Engineer: The target is a DUF2867 domain-containing protein from Marinomonas: MLDVPNAAAINRLMANAYFTDCFTHRTLNKGQSAMQVWLDMANNTPKWVDCIMWIRNRVVALFGLKKLSLIGDVIPAKQACDYLVGDQVGIFKVLFSRDQEVILEGRDKHLDVKLSLFLEPEGHVLKLYVTTVVHVKNRFGKVYMFFVVPIHKKVVPASLARLELVK

The starting antibody Fv, numbered sequentially along each chain, is: VH: QVQLVQSGAEVKKPGASVKVSCKGSGYTDEYLLIHWVRQAPGQRLEWIGEILLYNKATKYNQKFKGRVTLTVDISASTAYMELSSLRSEDTAVYYCARSNFASHIGFEIWGQGTLVTVSS VL: DVVMTQSPLSLPVTPGEPASISCRSSQSLAGAYGPWGLNWYLQKPGQSPQLLIYGLSKRASGVPDRFSGSGSGTDFTLKISRVEAEDVGVYYCMQDYYYPFTFGQGTKVEIK

Here is the predicted structure of the unmutated complex.
Amino acid sequence: MLDVPNAAAINRLMANAYFTDCFTHRTLNKGQSAMQVWLDMANNTPKWVDCIMWIRNRVVALFGLKKLSLIGDVIPAKQACDYLVGDQVGIFKVLFSRDQEVILEGRDKHLDVKLSLFLEPEGHVLKLYVTTVVHVKNRFGKVYMFFVVPIHKKVVPASLARLELVK
Amino acid sequence: QVQLVQSGAEVKKPGASVKVSCKGSGYTDEYLLIHWVRQAPGQRLEWIGEILLYNKATKYNQKFKGRVTLTVDISASTAYMELSSLRSEDTAVYYCARSNFASHIGFEIWGQGTLVTVSS
Amino acid sequence: DVVMTQSPLSLPVTPGEPASISCRSSQSLAGAYGPWGLNWYLQKPGQSPQLLIYGLSKRASGVPDRFSGSGSGTDFTLKISRVEAEDVGVYYCMQDYYYPFTFGQGTKVEIK
């Protein structure tokens, strides 16, 4: 059972998912929006994560899979408030955007990936929920997930921890 | 241009079931929601539930728990609401309405309504 | 369930004059990060409801600018700056912030 809040829109997208998980993080509440938190994560990705992602992308390219550009790959071209549903953020498309929750979607012939960042303010503390939902389309998608899940489980917490470096 | 066209009026006896259809265009948008709302004579509008076309996930008003089923046939661009174990208080005009999960702009387009009369 | 309470329930108006309809919710319709889940619908005689205002204050496509929505907390208002004959019907506020979605009782606007 995942600790995803009932109010999160990502709950509507979980039916028949092959893989789901949820990571939580607490940070200073500065009144930031979910899109702003996502951009802060992307701009502050740890260098070891970039290296692992570069290596993984070289390996998966041999198998015709999409490269993943979840974190730190692109300096944002827009302010958080200017992103609209349908806009591209790296390889993902904005599926849903509100101040409290942003959902990004990546699709290819093997997988549908949805990433949700949901905010829950607790006074001066902001609790974050990063939820991943994956639907696989074929056997290659399942094999890919087998290798990616361990890396994913290390990358997300590390990227969340970098939010403490944002001024 | 986009319209929702509902099936015709129905008269049913208590204990029966009714299935109302809602035909539209543009059911190719995976993140389209179809809602069902009813209005009994002289009463306020009452939300029954919704179905998300992406994964056919439903949410129901608990008032109708166990009696309502929402489905959709994407190839026919038609949504359905089935209400079972009908009672006289279920006499109402039943509307379908459409919204988009991603934009959440409320119920943009409504069907013309289907009168369901439950009488013995 | 969130209870939506409208006042007045009947509103006779003279064409050309302003009108105002209040709606009160039993809970706040904004979280820490709203948007407000407060919408307004008009049901003209013999017709289906039609969306007028969504997200508290945004006009739906094709809705004249004489219609405006406002409010905060639990108190919401729909204003019509100059009522026209075509504006008669029943106005409903509706919240889509909490499941189940709920409507007010309706305010019948009619010409004096």
């Amino acid at each position: 059972m995942l600790d995803v809040p009932n109010a999160a829109a990502i709950n509507r997208l979980m039916a028949n998912a092959y893989f789901t998980d949820c990571f939580t993080h607490r940070t200073l509440n500065k009144g930031q929006s979910a899109m702003q938190v996502w951009l802060d994560m992307a701009n502050n990705t740890p260098k070891w994560v970039d290296c692992i992602m570069w290596i993984r992308n070289r390996v998966v390219a041999l198998f015709g899979l999409k490269k993943l550009s979840l974190i730190g790959d692109v300096i944002p071209a827009k302010q958080a408030c200017d992103y609209l549903v349908g806009d591209q953020v790296g390889i993902f498309k904005v599926l849903f955007s509100r101040d409290q929750e942003v959902i990004l979607e990546g699709r290819d012939k093997h997988l549908d990936v949805k990433l949700s960042l949901f905010l829950e303010p607790e006074g001066h503390v902001l609790k974050l929920y990063v939820t991943t939902v994956v639907h696989v389309k074929n056997r290659f998608g399942k094999v890919y997930m087998f290798f990616v899940v361990p890396i994913h489980k290390k990358v997300v917490p590390a990227s969340l921890a970098r939010l403490e470096l944002v001024k | 241009q986009v319209q929702l066209v509902q099936s015709g009026a129905e008269v049913k006896k208590p204990g029966a079931s009714v299935k109302v259809s809602c035909k539209g265009s543009g059911y190719t948008d995976e993140y389209l929601l179809i809602h069902w709302v009813r209005q009994a004579p002289g009463q306020r509008l009452e939300w029954i539930g919704e179905i998300l076309l992406y994964n056919k996930a439903t949410k129901y008003n608990q008032k109708f728990k166990g009696r309502v089923t929402l489905t959709v046939d994407i190839s026919a661009s038609t949504a359905y609401m089935e209400l079972s174990s009908l009672r006289s208080e279920d006499t109402a005009v039943y509307y379908c309405a459409r919204s988009n999960f991603a934009s959440h702009i409320g119920f943009e387009i409504w069907g013309q309504g289907t009168l369901v009369t439950v009488s013995s | 369930d969130v209870v939506m309470t409208q006042s007045p329930l009947s509103l006779p108006v003279t064409p050309g004059e302003p009108a105002s309809i209040s709606c009160r919710s039993s809970q706040s319709l904004a979280g820490a990060y709203g948007p407000w889940g407060l919408n307004w619908y008009l049901q003209k005689p013999g017709q289906s409801p039609q969306l007028l205002i969504y997200g508290l204050s945004k006009r739906a496509s094709g809705v004249p600018d004489r219609f405006s929505g406002s409010g905060s907390g639990t108190d919401f208002t729909l204003k019509i700056s100059r009522v026209e004959a075509e504006d008669v019907g029943v106005y409903y506020c509706m919240q889509d912030y909490y499941y189940p979605f709920t409507f007010g009782q309706g305010t019948k606007v009619e010409i004096k």

Analyst: Every structure and outcome here is a computed prediction, not a measurement.

Engineer: Is the VH F101L/VL Y33R variant predicted to bind more strongly?

Analyst: No, it is predicted to bind far more weakly. VH Phe101 originally rests against target Ala9, Arg12, Leu13, Phe96 and Ile103. VL Tyr33 lies against target Asp99, Gln100, Leu119 and Pro121, and hydrogen-bonds to the Gln32 backbone. Losing either ring could matter, but the variant cannot be placed reliably. The start remains the working design.

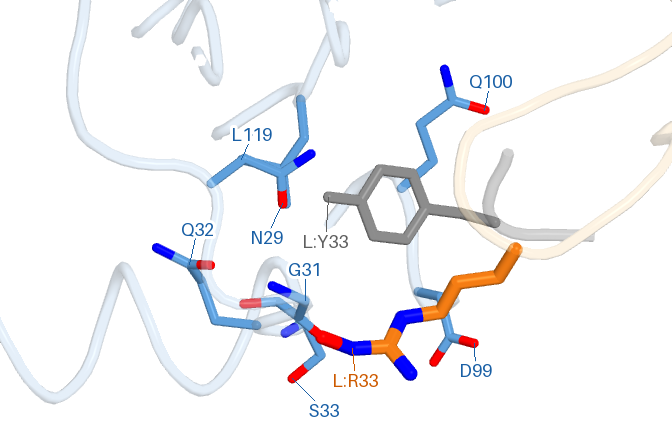
VL Y33R, with the old side chain gray, the new one orange, and target residues including Gln32, Asp99 and Leu119 blue. The close-ups each come from a single predicted structure, whose polar contacts are dashed; the description keeps to bonds found in a majority of the models.

Engineer: Say what VH L33R does to the interaction.

Analyst: It greatly loosens the modelled interaction. VH Leu33 only grazes target Arg12. The variant has no dependable structure, but a second positive charge there may repel that arginine.

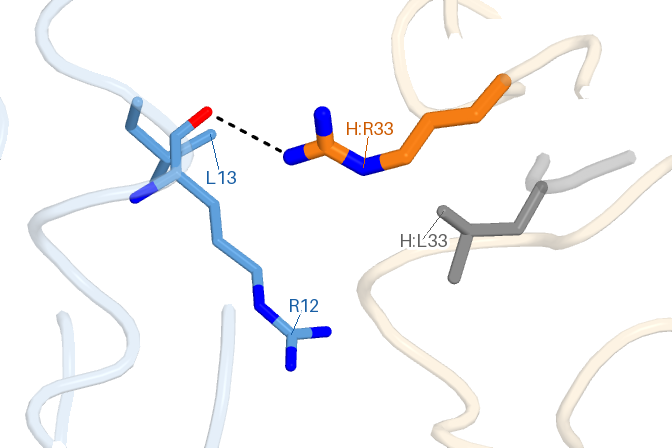
VH L33R beside target Arg12 and Leu13.

Engineer: Should VH Y31K/VL Y33I be avoided?

Analyst: Yes, predicted binding drops steeply. VH Tyr31 sits against target Leu13, Leu95 and Lys114 and hydrogen-bonds to Glu105 and Arg107. Lysine is unlikely to reproduce that combination, and isoleucine cannot make VL Tyr33's side-chain hydrogen bond. The new contacts are uncertain, and neither substitution can be blamed alone.

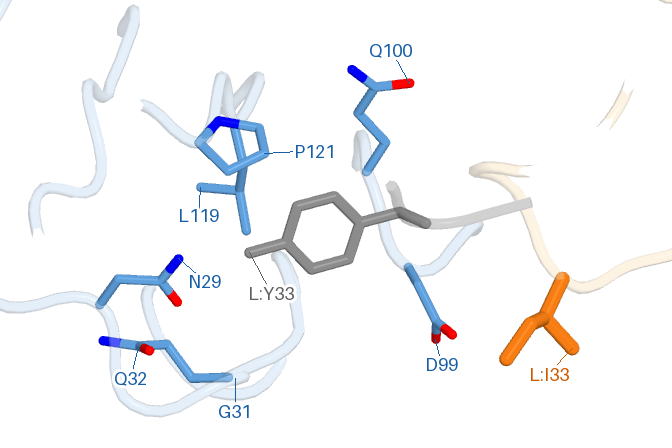
VL Y33I, overlaid on the earlier design's pose, near target Gln32, Leu119 and Pro121.

Engineer: What happens when the binder carries VL P35E?

Analyst: Predicted binding improves, and this becomes the working design. Both proline and glutamate lean on target Arg98. A negative charge plausibly suits that neighbor, although no salt bridge appears. Elsewhere, VH Phe101 gains contact with target Leu95.

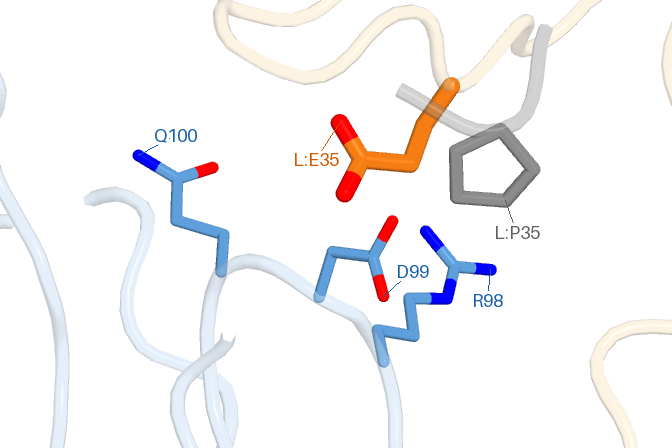
VL P35E beside target Arg98, Asp99 and Gln100.

Engineer: Can you tell me how binding shifts, if at all, with VH Y31F/VL E35H?

Analyst: It shifts sharply downward in the prediction. VH Tyr31 now hydrogen-bonds to target Glu105 and Lys114, and phenylalanine lacks its hydroxyl. Histidine removes the negative charge beside target Arg98. Either loss could contribute, and there is no trustworthy pose to inspect.

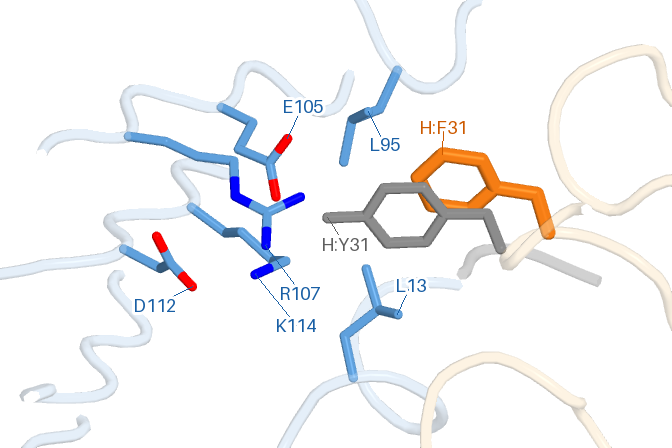
VH Y31F among target Leu13, Leu95, Glu105 and Lys114.

Engineer: Explain briefly how VH E50L changes binding.

Analyst: It severely erodes predicted binding. VH Glu50 forms a salt bridge with target Arg12, which uncharged leucine cannot maintain. The variant's placement is unresolved, but the result suggests this charge pair is important.

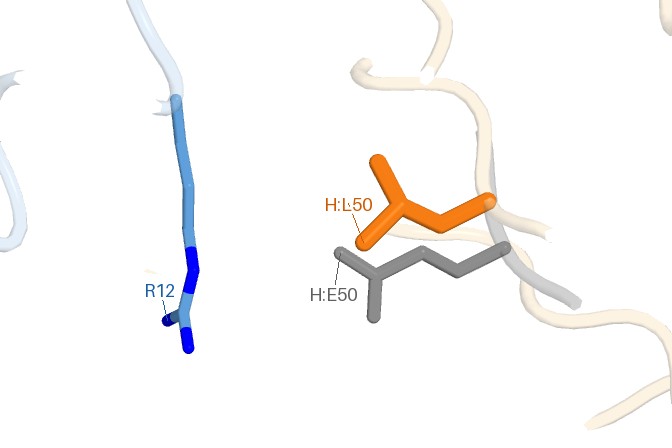
VH E50L beside target Arg12.

Engineer: Is the VH Y31W variant predicted to bind more strongly?

Analyst: No, it is expected to bind more weakly. Tryptophan keeps the contact with target Leu95 but loses those with Leu13, Glu105 and Lys114, hydrogen bonds included. The larger ring apparently fits this partly polar site less well. VL Glu35 also ends up near the like-charged target Asp99.

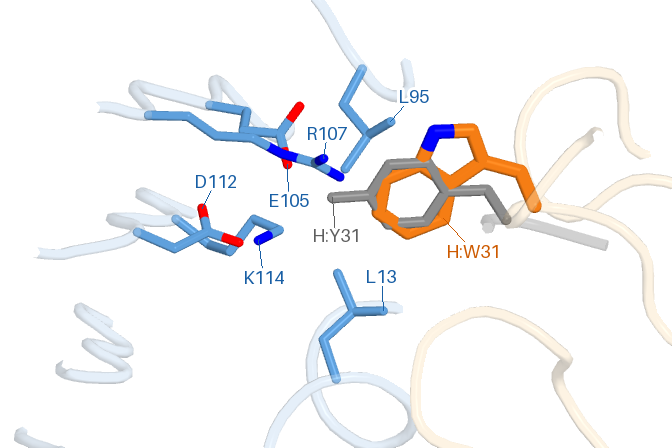
VH Y31W among target Leu13, Leu95, Glu105 and Lys114.

Engineer: Say what VH Y54D does to the interaction.

Analyst: It loosens the computed interaction considerably. VH Tyr54 hydrogen-bonds to target Asp112, Lys114 and His135. Aspartate instead makes a salt bridge with target Arg107, but sits close to the acidic Glu105 and Asp112. Repulsion and the lost tyrosine contacts probably outweigh the new pairing.

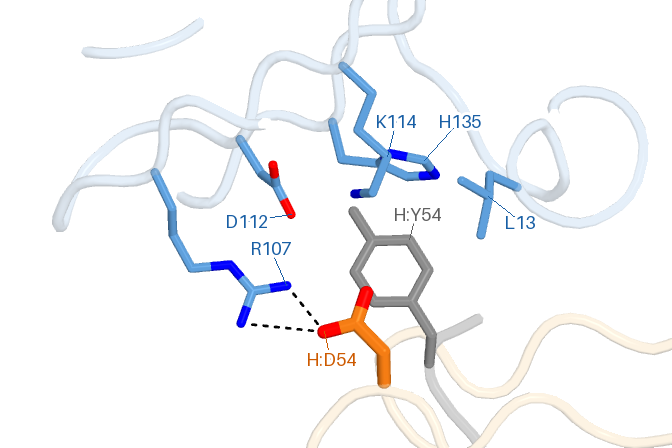
VH Y54D near target Arg107, Asp112, Lys114 and His135.

Engineer: Should VH L52F/F101P be avoided?

Analyst: Yes, modelled binding falls a long way. VH Leu52 lightly touches target Arg12 and Leu13, where phenylalanine might crowd. Proline removes VH Phe101's broad, largely hydrophobic contact and may distort CDR-H3. With paired substitutions and no reliable structure, the cause stays open.

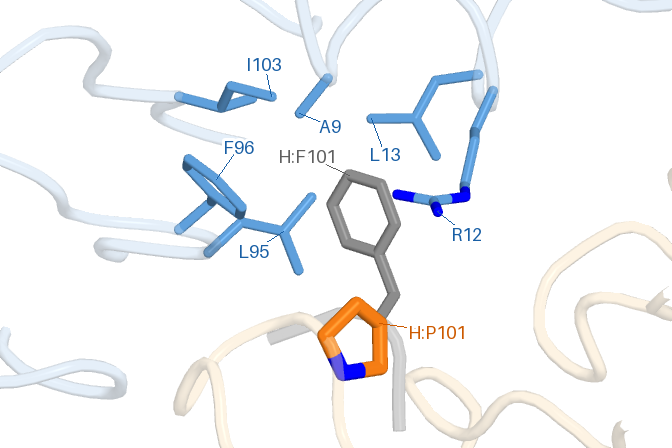
VH F101P among target Ala9, Leu13, Phe96 and Ile103.

Engineer: What happens when the binder carries VH A57G/A102S?

Analyst: Binding is predicted to improve, and both join the working design. VH Ala102 only brushes target Val85, Leu95 and Phe96, whereas serine, still small but polar, hydrogen-bonds to the Leu95 backbone. VH Gly57 keeps a faint contact with target Ala15 and loses one with Arg12. Meanwhile, VH Asn55 gains a hydrogen bond to the target's Ala15 backbone and VH Leu33 settles against target Arg12, although VH Tyr54 loses packing against target Asp112. Glycine may let CDR-H2 adjust, so either substitution could be helping.

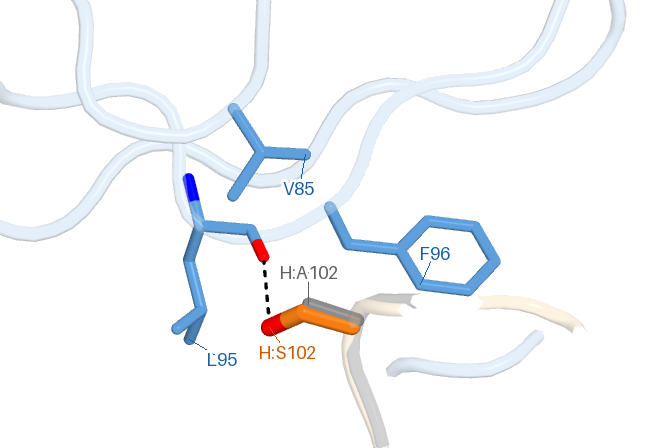
VH A102S beside target Val85, Leu95 and Phe96.

Engineer: How does binding shift, if at all, with VH F101L alone?

Analyst: Predicted binding hardly shifts, and the working design keeps phenylalanine. Leucine retains target Arg12 and Leu13 but gives up Ala9, Leu95, Phe96 and Ile103. VH Tyr54 gains packing against target Leu13 and Asp112, perhaps compensating. This points toward VL Y33R as the trouble in the first variant, though the background has since changed.

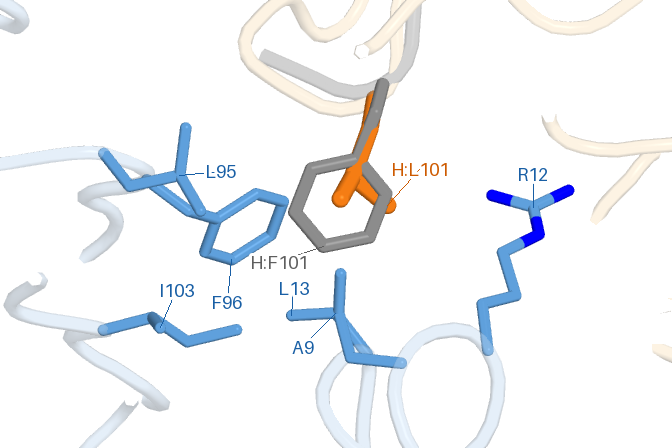
VH F101L among target Arg12, Leu13, Phe96 and Ile103.

Engineer: Explain briefly how VH L52W/K59N changes binding.

Analyst: It erodes expected binding heavily. VH Leu52 skims target Arg12 and Leu13, and VH Lys59 just reaches target Asn11. Losing such light contacts hardly explains the drop. Tryptophan may be too bulky, but no credible pose is available to confirm that.

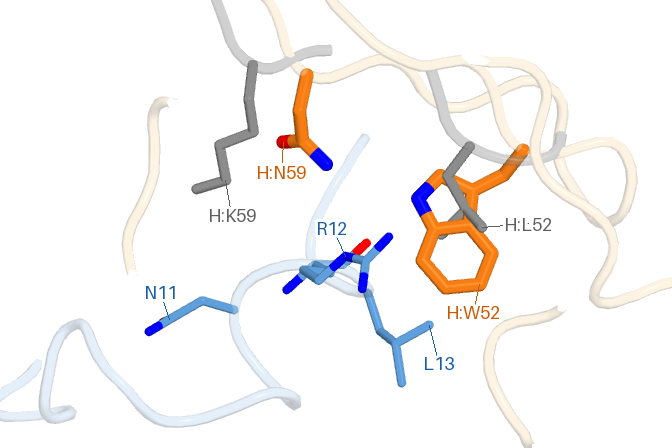
VH L52W/K59N near target Asn11, Arg12 and Leu13.

Engineer: Is the VH L52Y/K59R variant predicted to bind more strongly?

Analyst: No, predicted binding is much weaker. VH Tyr52 makes fuller contact with target Arg12 and Leu13, and VH Arg59 grazes target Asn11 and Arg12. However, VH Tyr31 loses its hydrogen bond and packing with target Lys114. Every variant with an aromatic at VH position 52 fares badly, suggesting that bulk there disturbs the fit, though each carries a second substitution.

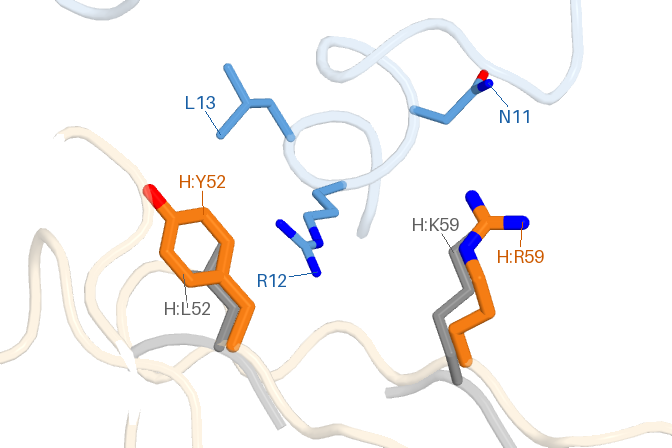
VH L52Y/K59R near target Asn11, Arg12 and Leu13.

Engineer: Say what VH Y54W/K59Y does to the interaction.

Analyst: Nothing notable; the modelled interaction holds, and the working design is unchanged. Tryptophan trades hydrogen bonds to target Asp112 and Lys114 for broader packing across Leu13, Asp112, Lys114 and His135. VH Tyr59 makes no lasting contact, and VH Leu33 loses its packing against target Arg12. The gains and losses may cancel.

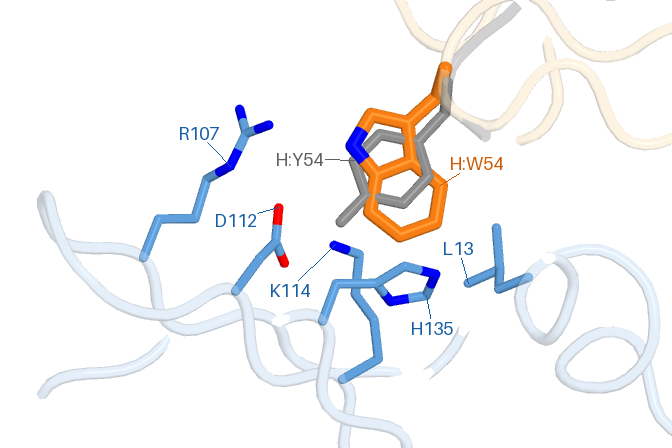
VH Y54W among target Leu13, Asp112, Lys114 and His135.

Engineer: Should VL G31D/G37Y be avoided?

Analyst: No, it boosts predicted binding, and both are kept. Neither glycine contacts the target consistently, whereas VL Asp31 rests against target Gln100 and VL Tyr37 just reaches target Arg98. VH His104 loses contact with target Phe96. Replacing flexible glycines may steady CDR-L1 while adding surface, but their contributions cannot be separated.

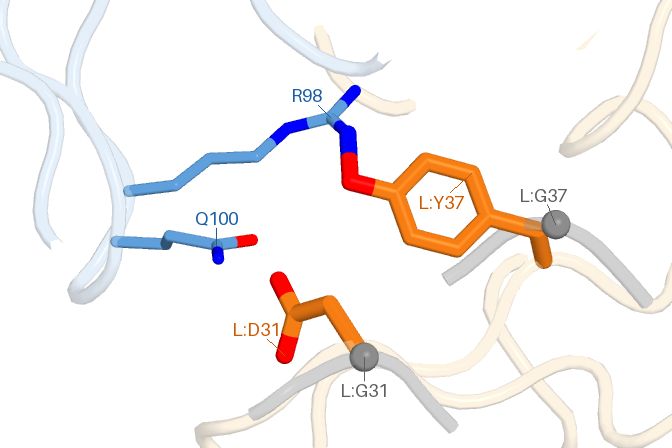
VL G31D/G37Y beside target Arg98 and Gln100.

Engineer: Which design is best overall?

Analyst: The one carrying VH A57G/A102S and VL G31D/P35E/G37Y, with a confidently modelled interface and far better predicted binding than the start: VH: QVQLVQSGAEVKKPGASVKVSCKGSGYTDEYLLIHWVRQAPGQRLEWIGEILLYNKGTKYNQKFKGRVTLTVDISASTAYMELSSLRSEDTAVYYCARSNFSSHIGFEIWGQGTLVTVSS VL: DVVMTQSPLSLPVTPGEPASISCRSSQSLADAYGEWYLNWYLQKPGQSPQLLIYGLSKRASGVPDRFSGSGSGTDFTLKISRVEAEDVGVYYCMQDYYYPFTFGQGTKVEIK

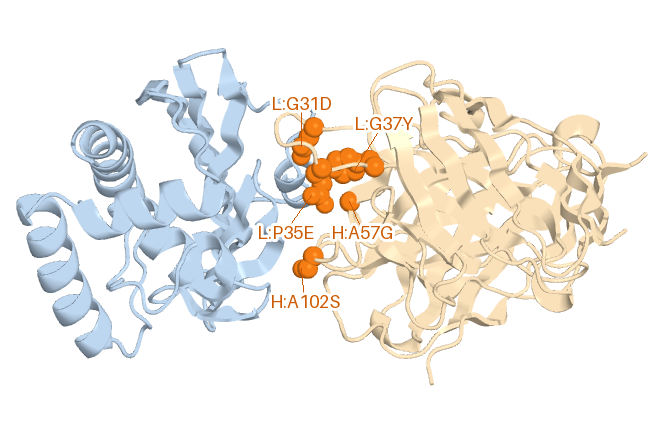
The final complex, with the target pale blue, the binder pale orange, and side chains that differ from the start as orange spheres.

Engineer: What does this target want from a binder?

Analyst: Around target Arg12, the predictions favor acidic VH Glu50 with leucines at VH positions 33 and 52. They favor VH Tyr31 for packing and hydrogen bonding at target Glu105 and Lys114, and an aromatic at VH position 54. VH position 101 suits a hydrophobic side chain, phenylalanine or leucine, and small VH Gly57 and Ser102 are favored together.

VL Tyr33 appears worth keeping against target Leu119 and Pro121, as does the pair VL Asp31 and Tyr37. VL Glu35 is preferred over proline, although its contact with target Arg98 is not evident in the final complex. VH Glu30, VH His104 and VL Tyr99 make polar contacts with target Arg107, Arg98 and Arg12 respectively, but no variant tests them.

The predictions disfavor arginine at VH position 33, leucine at VH 50, aspartate at VH 54 and tryptophan at VH 31. Less certainly, because the substitutions come in pairs, they also disfavor aromatics at VH 52, proline at VH 101 and replacing VL Tyr33.